The surface that this minibinder covered on its target, a peptidase C39-like domain-containing protein from Myxococcales, was largely the exposed side of one helix. Alanine, valine and leucine formed a nonpolar strip along it, bordered by aromatic and charged side chains. The 63-residue binder lay against it with two helices joined by a loop. All structures and binding outcomes described here came from computation, and none was measured.

Target sequence: MYEVGLRLAQTPSRYVLEALLDALAWHNAGWYLEQWEARLRPPKSAAAAGVRWTPDAPAVSAEFQDAPLVFERGWASCGPIAAITVGYARAADRARGVSLEDTHHTHRVVLRLQGQPGLQQQWHAYHQAGARLVDPTATMRRV

Starting binder: MARKRRRLSNEERKEVLKQRHIREARAAARKDGDDDGISDDDERMLRKALDALFDRVFSREDR

The two are predicted to dock like this:
């Protein structure tokens, strides 16, 4: 289980956010491979699990929960949601024999410049699948 | 040139991964024109989070 070590009132830079999301995705990929080895089939994404998207409580903008925690509690912000889809994609590639160095799946953090209601989070995390940019929250119910 | 094909310990592999992620964050910031890349507080947060994540990953591989 991963504890979020970031301060709730501080948002790290987008470079740190992307690096943390990549590390979280490696963690999630390992979890998926472990689940598959145990013959379990957890959901392939937060959307598939019916997780509620809670986009922007400032206190949770730097939160980095792993897939089993997100699935258990049923809600997440965009960072953990993206890291689940990237983690699943990396695990699927690894299971097909694609080396970890050849992964085409990562994150892109984009700053949201128009949201300034005193929030410290002004960013959204996407799944970068090679040249394709996917918003893993696009089909999710926002709450 | 001598070839050293020793298997890295889990602690060594963990440190290599941490340094790679920190280096990539610094490089991305430099491409945007930031003089120093990431702040010391940002780097400290990144290291702490990477320690927690990679302890679980490499603990699993030890088994």
């Amino acid at each position: 289980m991963y504890e979020v070590g970031l301060r709730l009132a501080q948002t790290p830079s987008r470079y740190v956010l992307e690096a943390l999301l990549d590390a979280l995705a490696w963690h999630n990929a390992g979890w998926y491979l472990e689940q598959w080895e145990a013959r379990l089939r957890p959901p392939k994404s937060a959307a598939a699990a019916g997780v509620r998207w809670t986009p922007d409580a400032p206190a949770v903008s730097a939160e980095f929960q792993d897939a089993p925690l997100v699935f258990e509690r049923g809600w997440a912000s965009c960072g953990p949601i993206a890291a689940i889809t990237v983690g699943y994609a990396r695990a699927a590639d690894r299971a097909r024999g694609v080396s970890l160095e050849d992964t085409h799946h990562t994150h892109r953090v984009v700053l949201r410049l128009q949201g300034q209601p005193g929030l410290q989070q002004q960013w959204h995390a996407y799944h970068q699948a090679g040249a394709r940019l996917v918003d893993p929250t696009a089909t999710m119910r926002r709450v | 040139m001598a070839r050293k094909r020793r298997r890295l310990s889990n602690e060594e592999r963990k440190e290599v991964l941490k340094q790679r992620h920190i280096r990539e964050a610094r490089a991305a910031a430099r491409k945007d024109g930031d003089d120093d890349g990431i702040s010391d507080d940002d780097e400290r947060m990144l290291r702490k989070a990477l320690d927690a994540l990679f302890d679980r990953v490499f603990s699993r591989e030890d088994r």

Each variant was made from the best design so far, called the reference, and compared with it. The starting binder was the first reference, and replacements always refer to the binder.

L46E+L50I altered two leucines of the second helix. L46 rested on the target's V16, A19 and L20, while L50 grazed its A23. Introducing the pair was predicted to lower binding. The variant could not be placed reliably on the target. A carboxylate facing a nonpolar patch was the likelier cause, since it would shed water without gaining a partner, but L50I may have contributed.

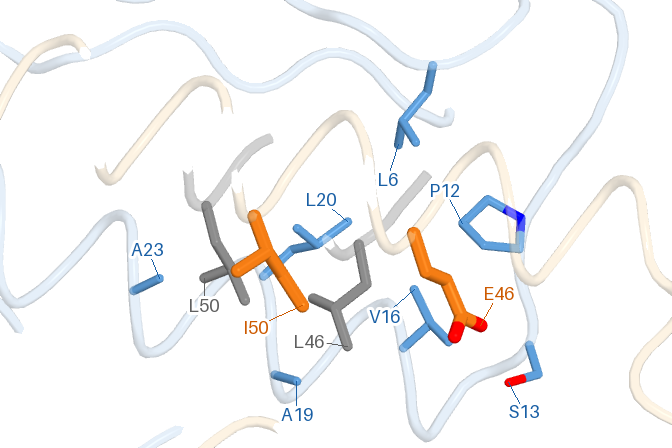
L46E+L50I laid onto the reference pose near target V16, A19, L20 and A23, with old side chains gray, new ones orange and target residues blue. The close-ups each come from a single predicted structure, whose polar contacts are dashed; a bond that most other predictions lack is treated as absent in the text.

A29L+A49R enlarged an alanine in each helix. A29 had touched the target's Y15, and A49 its L20. The variant was predicted to bind worse, and its position on the target was uncertain. Crowding at either site, or an arginine's charge beside the target's leucine, could have been responsible.

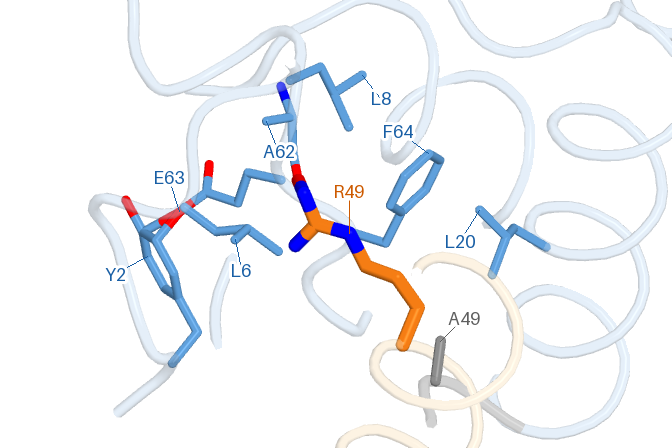
A49R with target Y2, L6, L8, L20 and F64.

F54W+R60G changed the far end of the second helix, where F54 lay against the target's A23 and R60 had no lasting partner. Binding was computed for the pair, which neither helped nor hurt. W54 only brushed A23 and G60 made no steady contact, so the larger ring apparently found nothing more to hold.

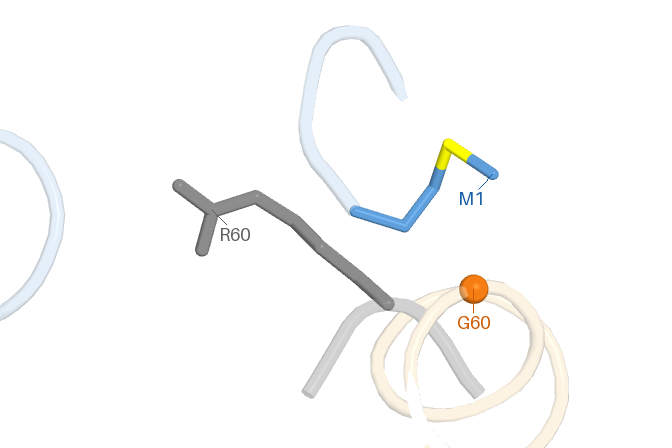
R60G near target M1, with the old binder laid onto the new pose.

A29V put a branched side chain in place of the first-helix alanine touching the target's Y15. The predicted affinity roughly equalled that of the reference. No dependable pose emerged to show how the valine fitted, but the position seemed to tolerate a little extra bulk.

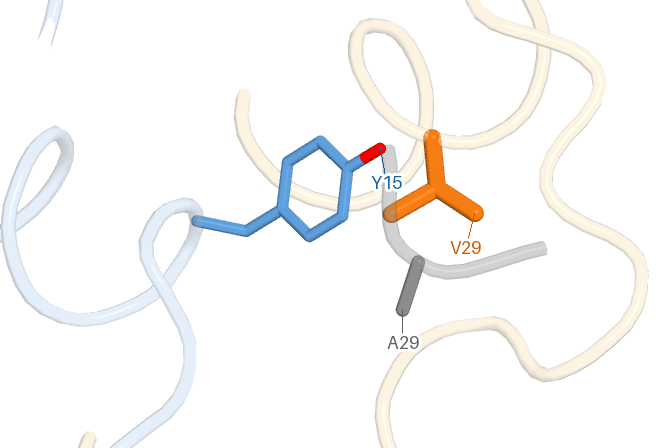
A29V beside target Y15.

H21V removed a first-helix imidazole that sat against the target's D22 and A23. In the prediction, the variant performed on par with the reference. Its contacts could not be assigned with confidence, though the result suggested that histidine was not essential at this stage.

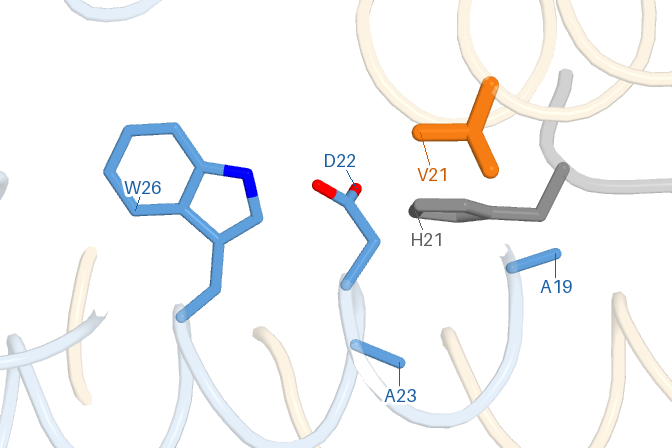
H21V with target A19, D22, A23 and W26.

L46R exchanged the leucine lying over the target's V16, A19 and L20 for a long, basic side chain. Introducing it lowered predicted binding and left no trustworthy pose. Variants with either charge at this position had now lost ground, which pointed to a need for nonpolar contact.

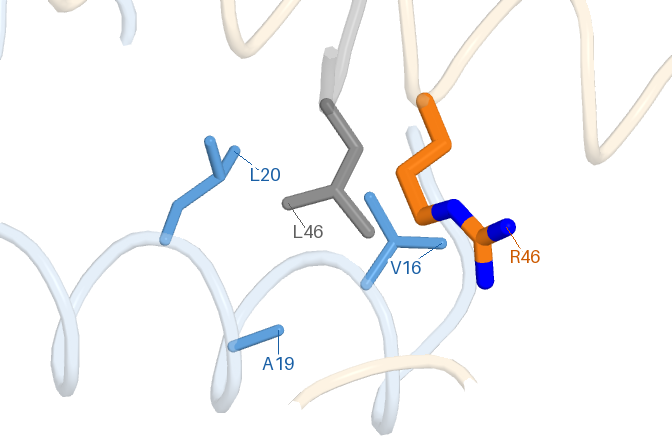
L46R with target V16, A19 and L20.

R26S+M45E replaced a first-helix arginine with no regular target contact and a second-helix methionine that touched the target's P12. The variant was expected to bind about as well as the reference. Neither new residue engaged the target steadily, so the contact with proline appeared to be worth little in this design.

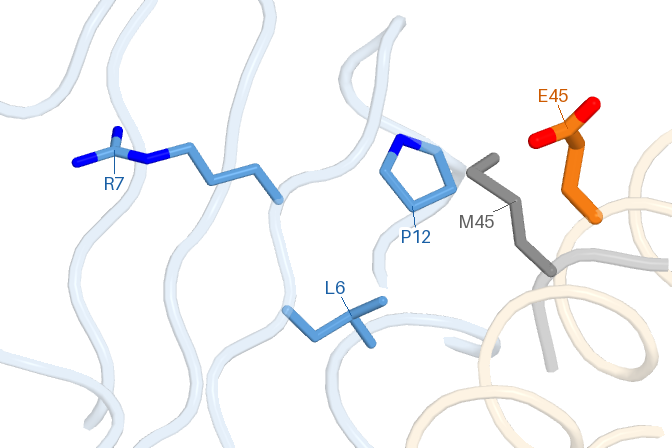
M45E with target L6, R7 and P12.

A25F+M45W placed aromatic rings where A25, in the first helix, had met the target's Y15 and M45 had met its P12. When binding was modelled, the pair hurt it. No clear arrangement of the complex was found. Either ring may have been too large for the space between the proteins.

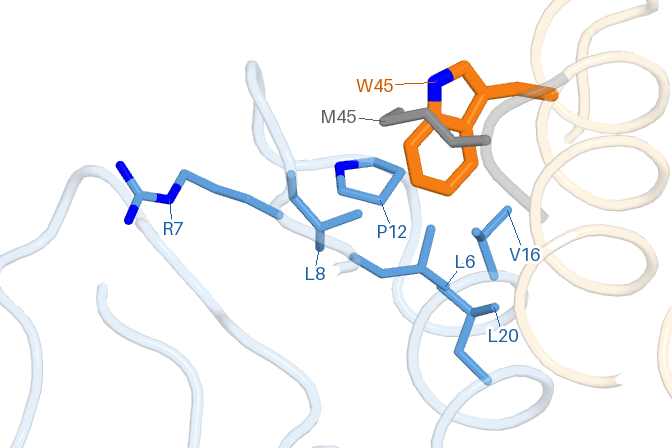
M45W among target L6, L8, P12, V16 and L20.

D42S+L53R changed two second-helix residues, D42 against the target's V16 and L53 against its A23 and L24. The computed affinity trailed that of the reference, and the binder's placement was unresolved. Bringing a charge onto the nonpolar strip was a plausible cause, although loss of the aspartate could not be excluded.

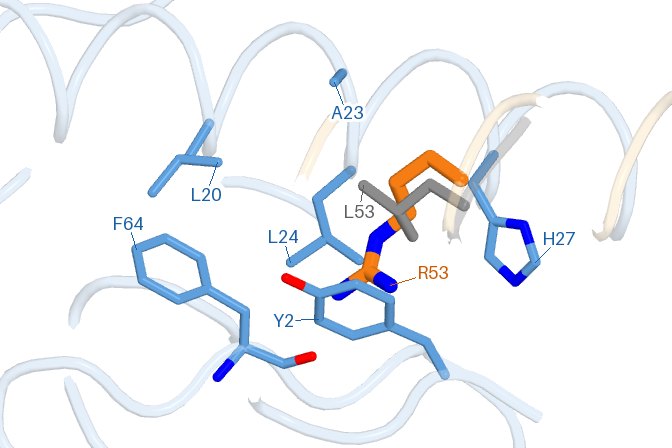
L53R laid onto the reference pose near target L20, A23, L24 and H27.

D32Y+R56I replaced two charged residues. D32, in the first helix, formed a salt bridge with the target's R14 and leaned on its Y15, to which it was also hydrogen-bonded; R56 just reached the target's M1. The variant was predicted to perform worse than the reference. It gave no reliable pose. Tyrosine could not have kept the salt bridge, making D32Y the stronger suspect.

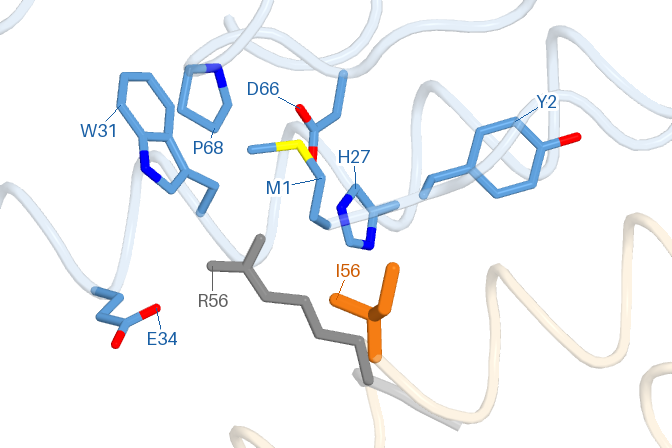
R56I laid onto the reference pose near target M1, Y2, H27 and D66.

I38E made an acid of the loop isoleucine that rested on the target's Y15. Introducing it was predicted to weaken binding. The new contacts could not be established, but glutamate was probably a poor substitute for hydrocarbon against the aromatic ring. The starting binder remained the reference.

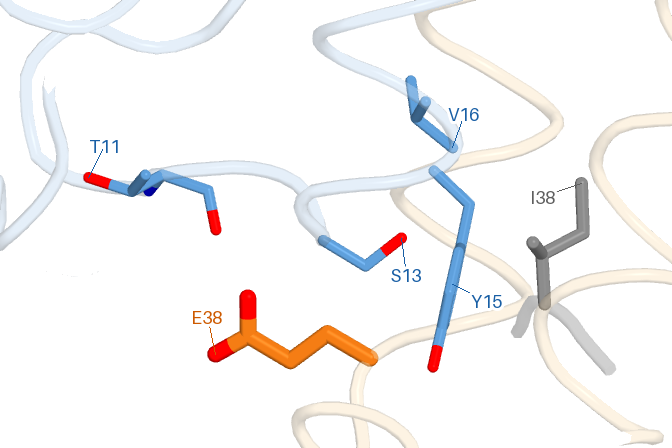
I38E laid onto the reference pose near target T11, S13, Y15 and V16.

A28K+D35E lengthened a first-helix alanine that touched the target's Y15 and a loop aspartate with no stable partner. The variant was predicted to bind far better and became the reference. K28 formed salt bridges with the target's E18 and D22, and hydrogen bonds with its T106 and the backbone of H107, while E35 stayed unengaged. The target's two acids lay one helical turn apart, well spaced to share a lysine's amino group. These contacts made K28 the probable source of the gain, though it was not tested alone.

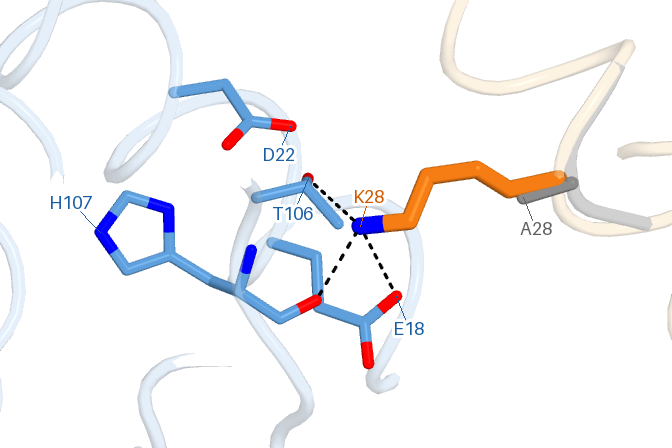
A28K with target E18, D22, T106 and H107, the old binder laid onto the new pose.

D41E+F54L altered the second helix at D41, which had no consistent target contact, and F54, which met the target's A23. Binding was computed for the pair, which helped, and both replacements were carried forward. The binder shifted: L54 lay against the target's W26, L50 settled on its A23, and R20 touched its E101 and hydrogen-bonded to that residue's backbone. E41 found no partner. Meanwhile H21 left target A23, and K28 lost its bonds to target D22 and T106. The benefit may have come from this reseating as a whole.

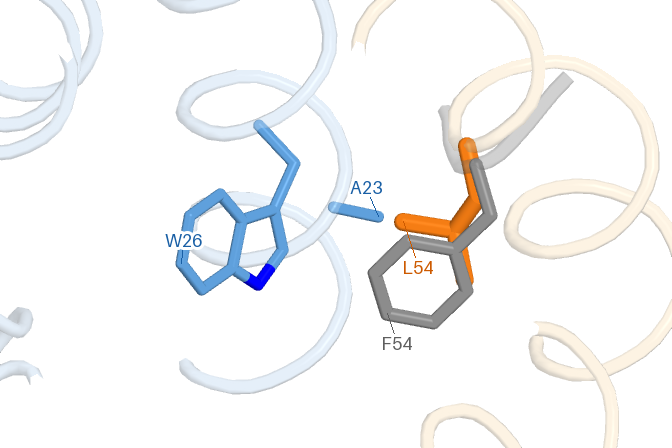
F54L with target A23 and W26, the old binder laid onto the new pose.

S59L+R63H changed the binder's C-terminal end, where S59 had no persistent contact and R63 skimmed the target's E37. The predicted affinity fell below that of the reference. Neither new side chain held on to the target, and so small a change in contacts did not explain the loss.

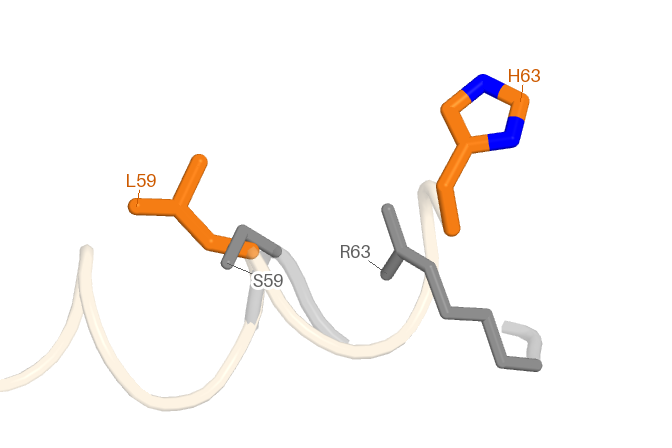
S59L+R63H, with the old binder laid onto the new pose.

L17I+M45L exchanged one nonpolar residue for another in each helix. L17 had lain against the target's W26, and M45 against its L8 and P12. The variant performed worse than the reference in the prediction. I17 kept its contact, but L45 had none. The binder moved, losing the contacts of R20 and L50, while H21, K28 and A49 gained contacts with the target's A23, H107 and L20, respectively. Methionine's reach may have mattered in this pose, but its earlier removal had been tolerated, so the cause stayed open.

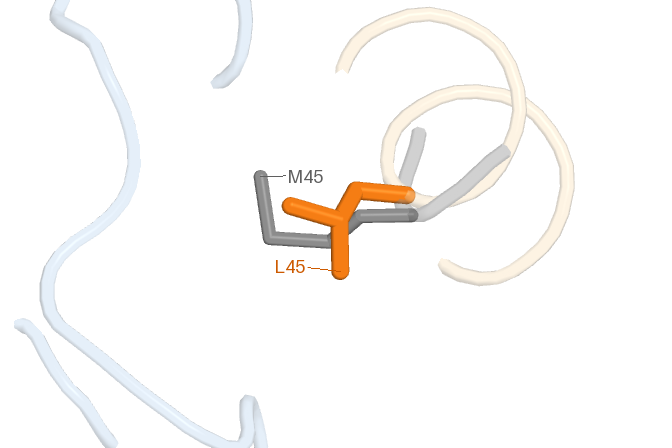
M45L, with the old binder laid onto the new pose.

K28L+D32K replaced two residues that touched the target's Y15, K28 being salt-bridged to its E18 and D32 to its R14. Introducing the pair lowered predicted binding sharply, and no credible pose remained. Leucine could not pair with the target's glutamate, and the new lysine would have faced its arginine. The loss of matching charges probably accounted for the result, in unknown shares.

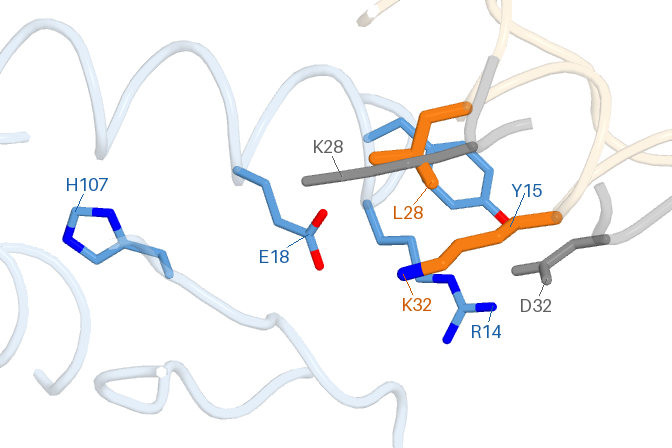
K28L+D32K laid onto the reference pose near target R14, Y15, E18 and H107.

R20N+L53K changed the first-helix arginine bonded to the backbone of target E101 and the leucine nested among target V4, A23, L24 and H27. The variant was predicted to bind far worse. N20 made no steady contact, and K53 retained only A23 and H27, although L46 gained contact with target V16. Together with the earlier variant containing L53R, this suggested that position 53 was ill suited to a positive charge, but both had carried a second replacement.

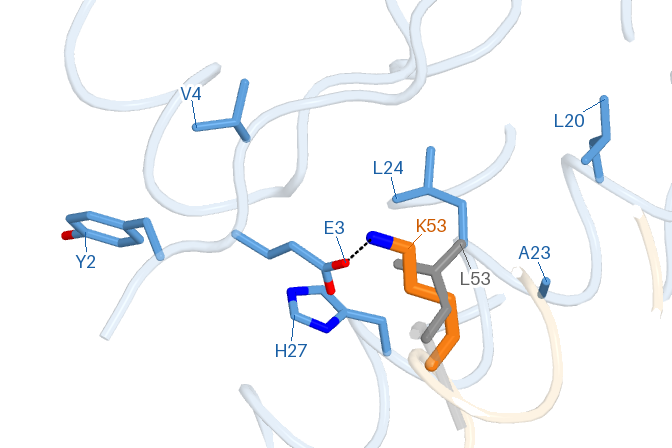
L53K among target V4, L20, A23, L24 and H27.

H21Y+L53I replaced the histidine beside the target's D22 and the same leucine among its V4, A23, L24 and H27. Binding was modelled for the pair, which hurt it. Y21 touched target D22 and A23, hydrogen-bonding to the former and to the backbone of the latter, while I53 reached only A23. Elsewhere in the binder, L46 and V57 gained contacts, and L17 and R20 lost theirs. The new bonds apparently did not repay the losses, perhaps because isoleucine, branching close to the backbone, fitted the site less well than leucine.

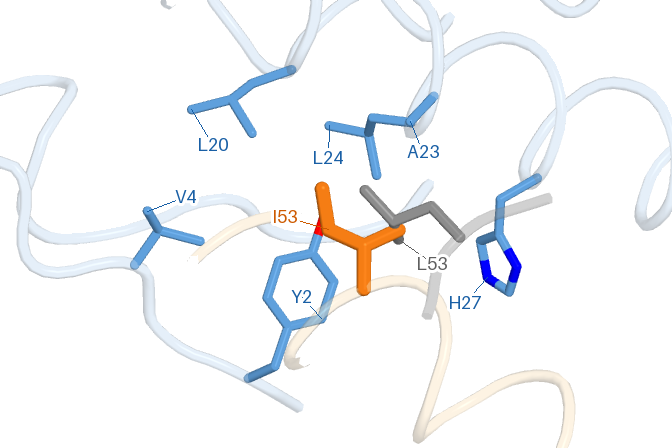
L53I among target V4, L20, A23, L24 and H27.

I38L moved the branch point of the loop residue, which in this reference rested on the target's V16. The predicted affinity exceeded that of the reference, and the replacement was kept. L38 made only glancing contact with target S13, Y15 and V16, but the binder shifted. K28 recovered hydrogen bonds to the target's T106 and H107 backbone, and H21 returned to its A23, while R20 left target E101 and D32 no longer pressed against target Y15. The gain was probably indirect, arising from the way the loop seated the first helix.

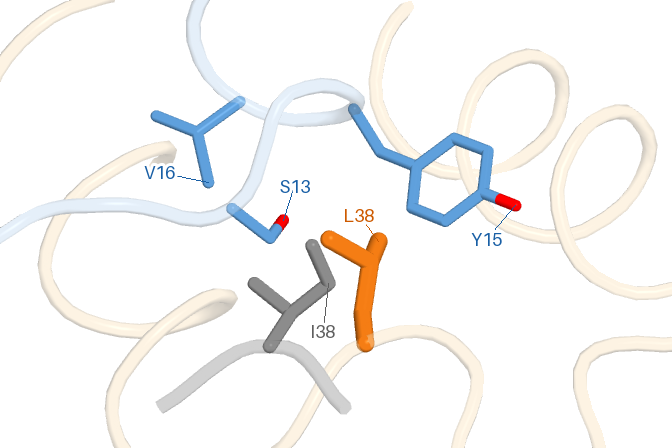
I38L with target S13, Y15 and V16.

The best design overall carried A28K+D35E+I38L+D41E+F54L. It was predicted to bind far better than the starting binder, and its interface was modelled with confidence.

Final binder: MARKRRRLSNEERKEVLKQRHIREARAKARKDGDEDGLSDEDERMLRKALDALLDRVFSREDR

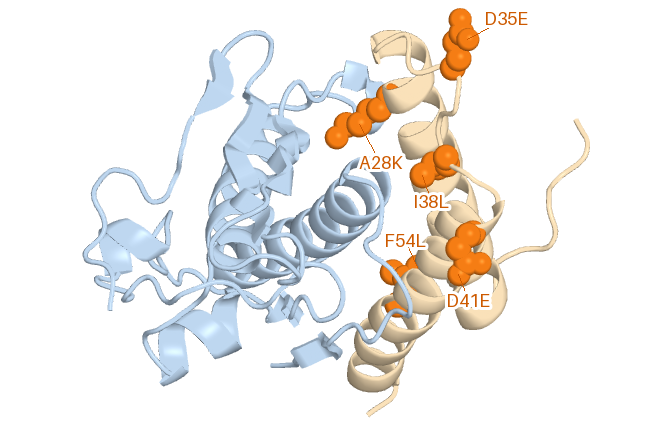
The whole final complex, with the target pale blue, the binder pale orange and the side chains that differ from the start as orange spheres.

For this target, the predictions favored matched charges beside a nonpolar core. On the binder's first helix, that meant lysine at 28, reaching the target's E18, D22, T106 and H107 backbone, and aspartate at 32, bonding to its R14 and Y15. A small residue at 29 and the loop's D34 also met that tyrosine, while L17 and H21 covered the target's W26 and A23.

On the second helix, the predictions favored leucine at 46, over the target's V16, A19 and L20, and leucine at 53, on its A23. The binder's M45, A49, L50 and V57 extended this nonpolar face. Polar anchors lay at its ends, with D42 bonded to the backbone of target S13 and R60 paired with target D66, though the worth of neither was isolated. In the loop, leucine at 38 was preferred to isoleucine.

The changes to avoid were a charge at 46, an acid at 38 and the joint removal of lysine 28 and aspartate 32. On the evidence of paired replacements only, the predictions also disfavored a basic residue or isoleucine at 53 and much larger side chains at 25, 29, 45 and 49. Even exchanges between similar side chains could reseat the binder, so each was best judged across the whole interface.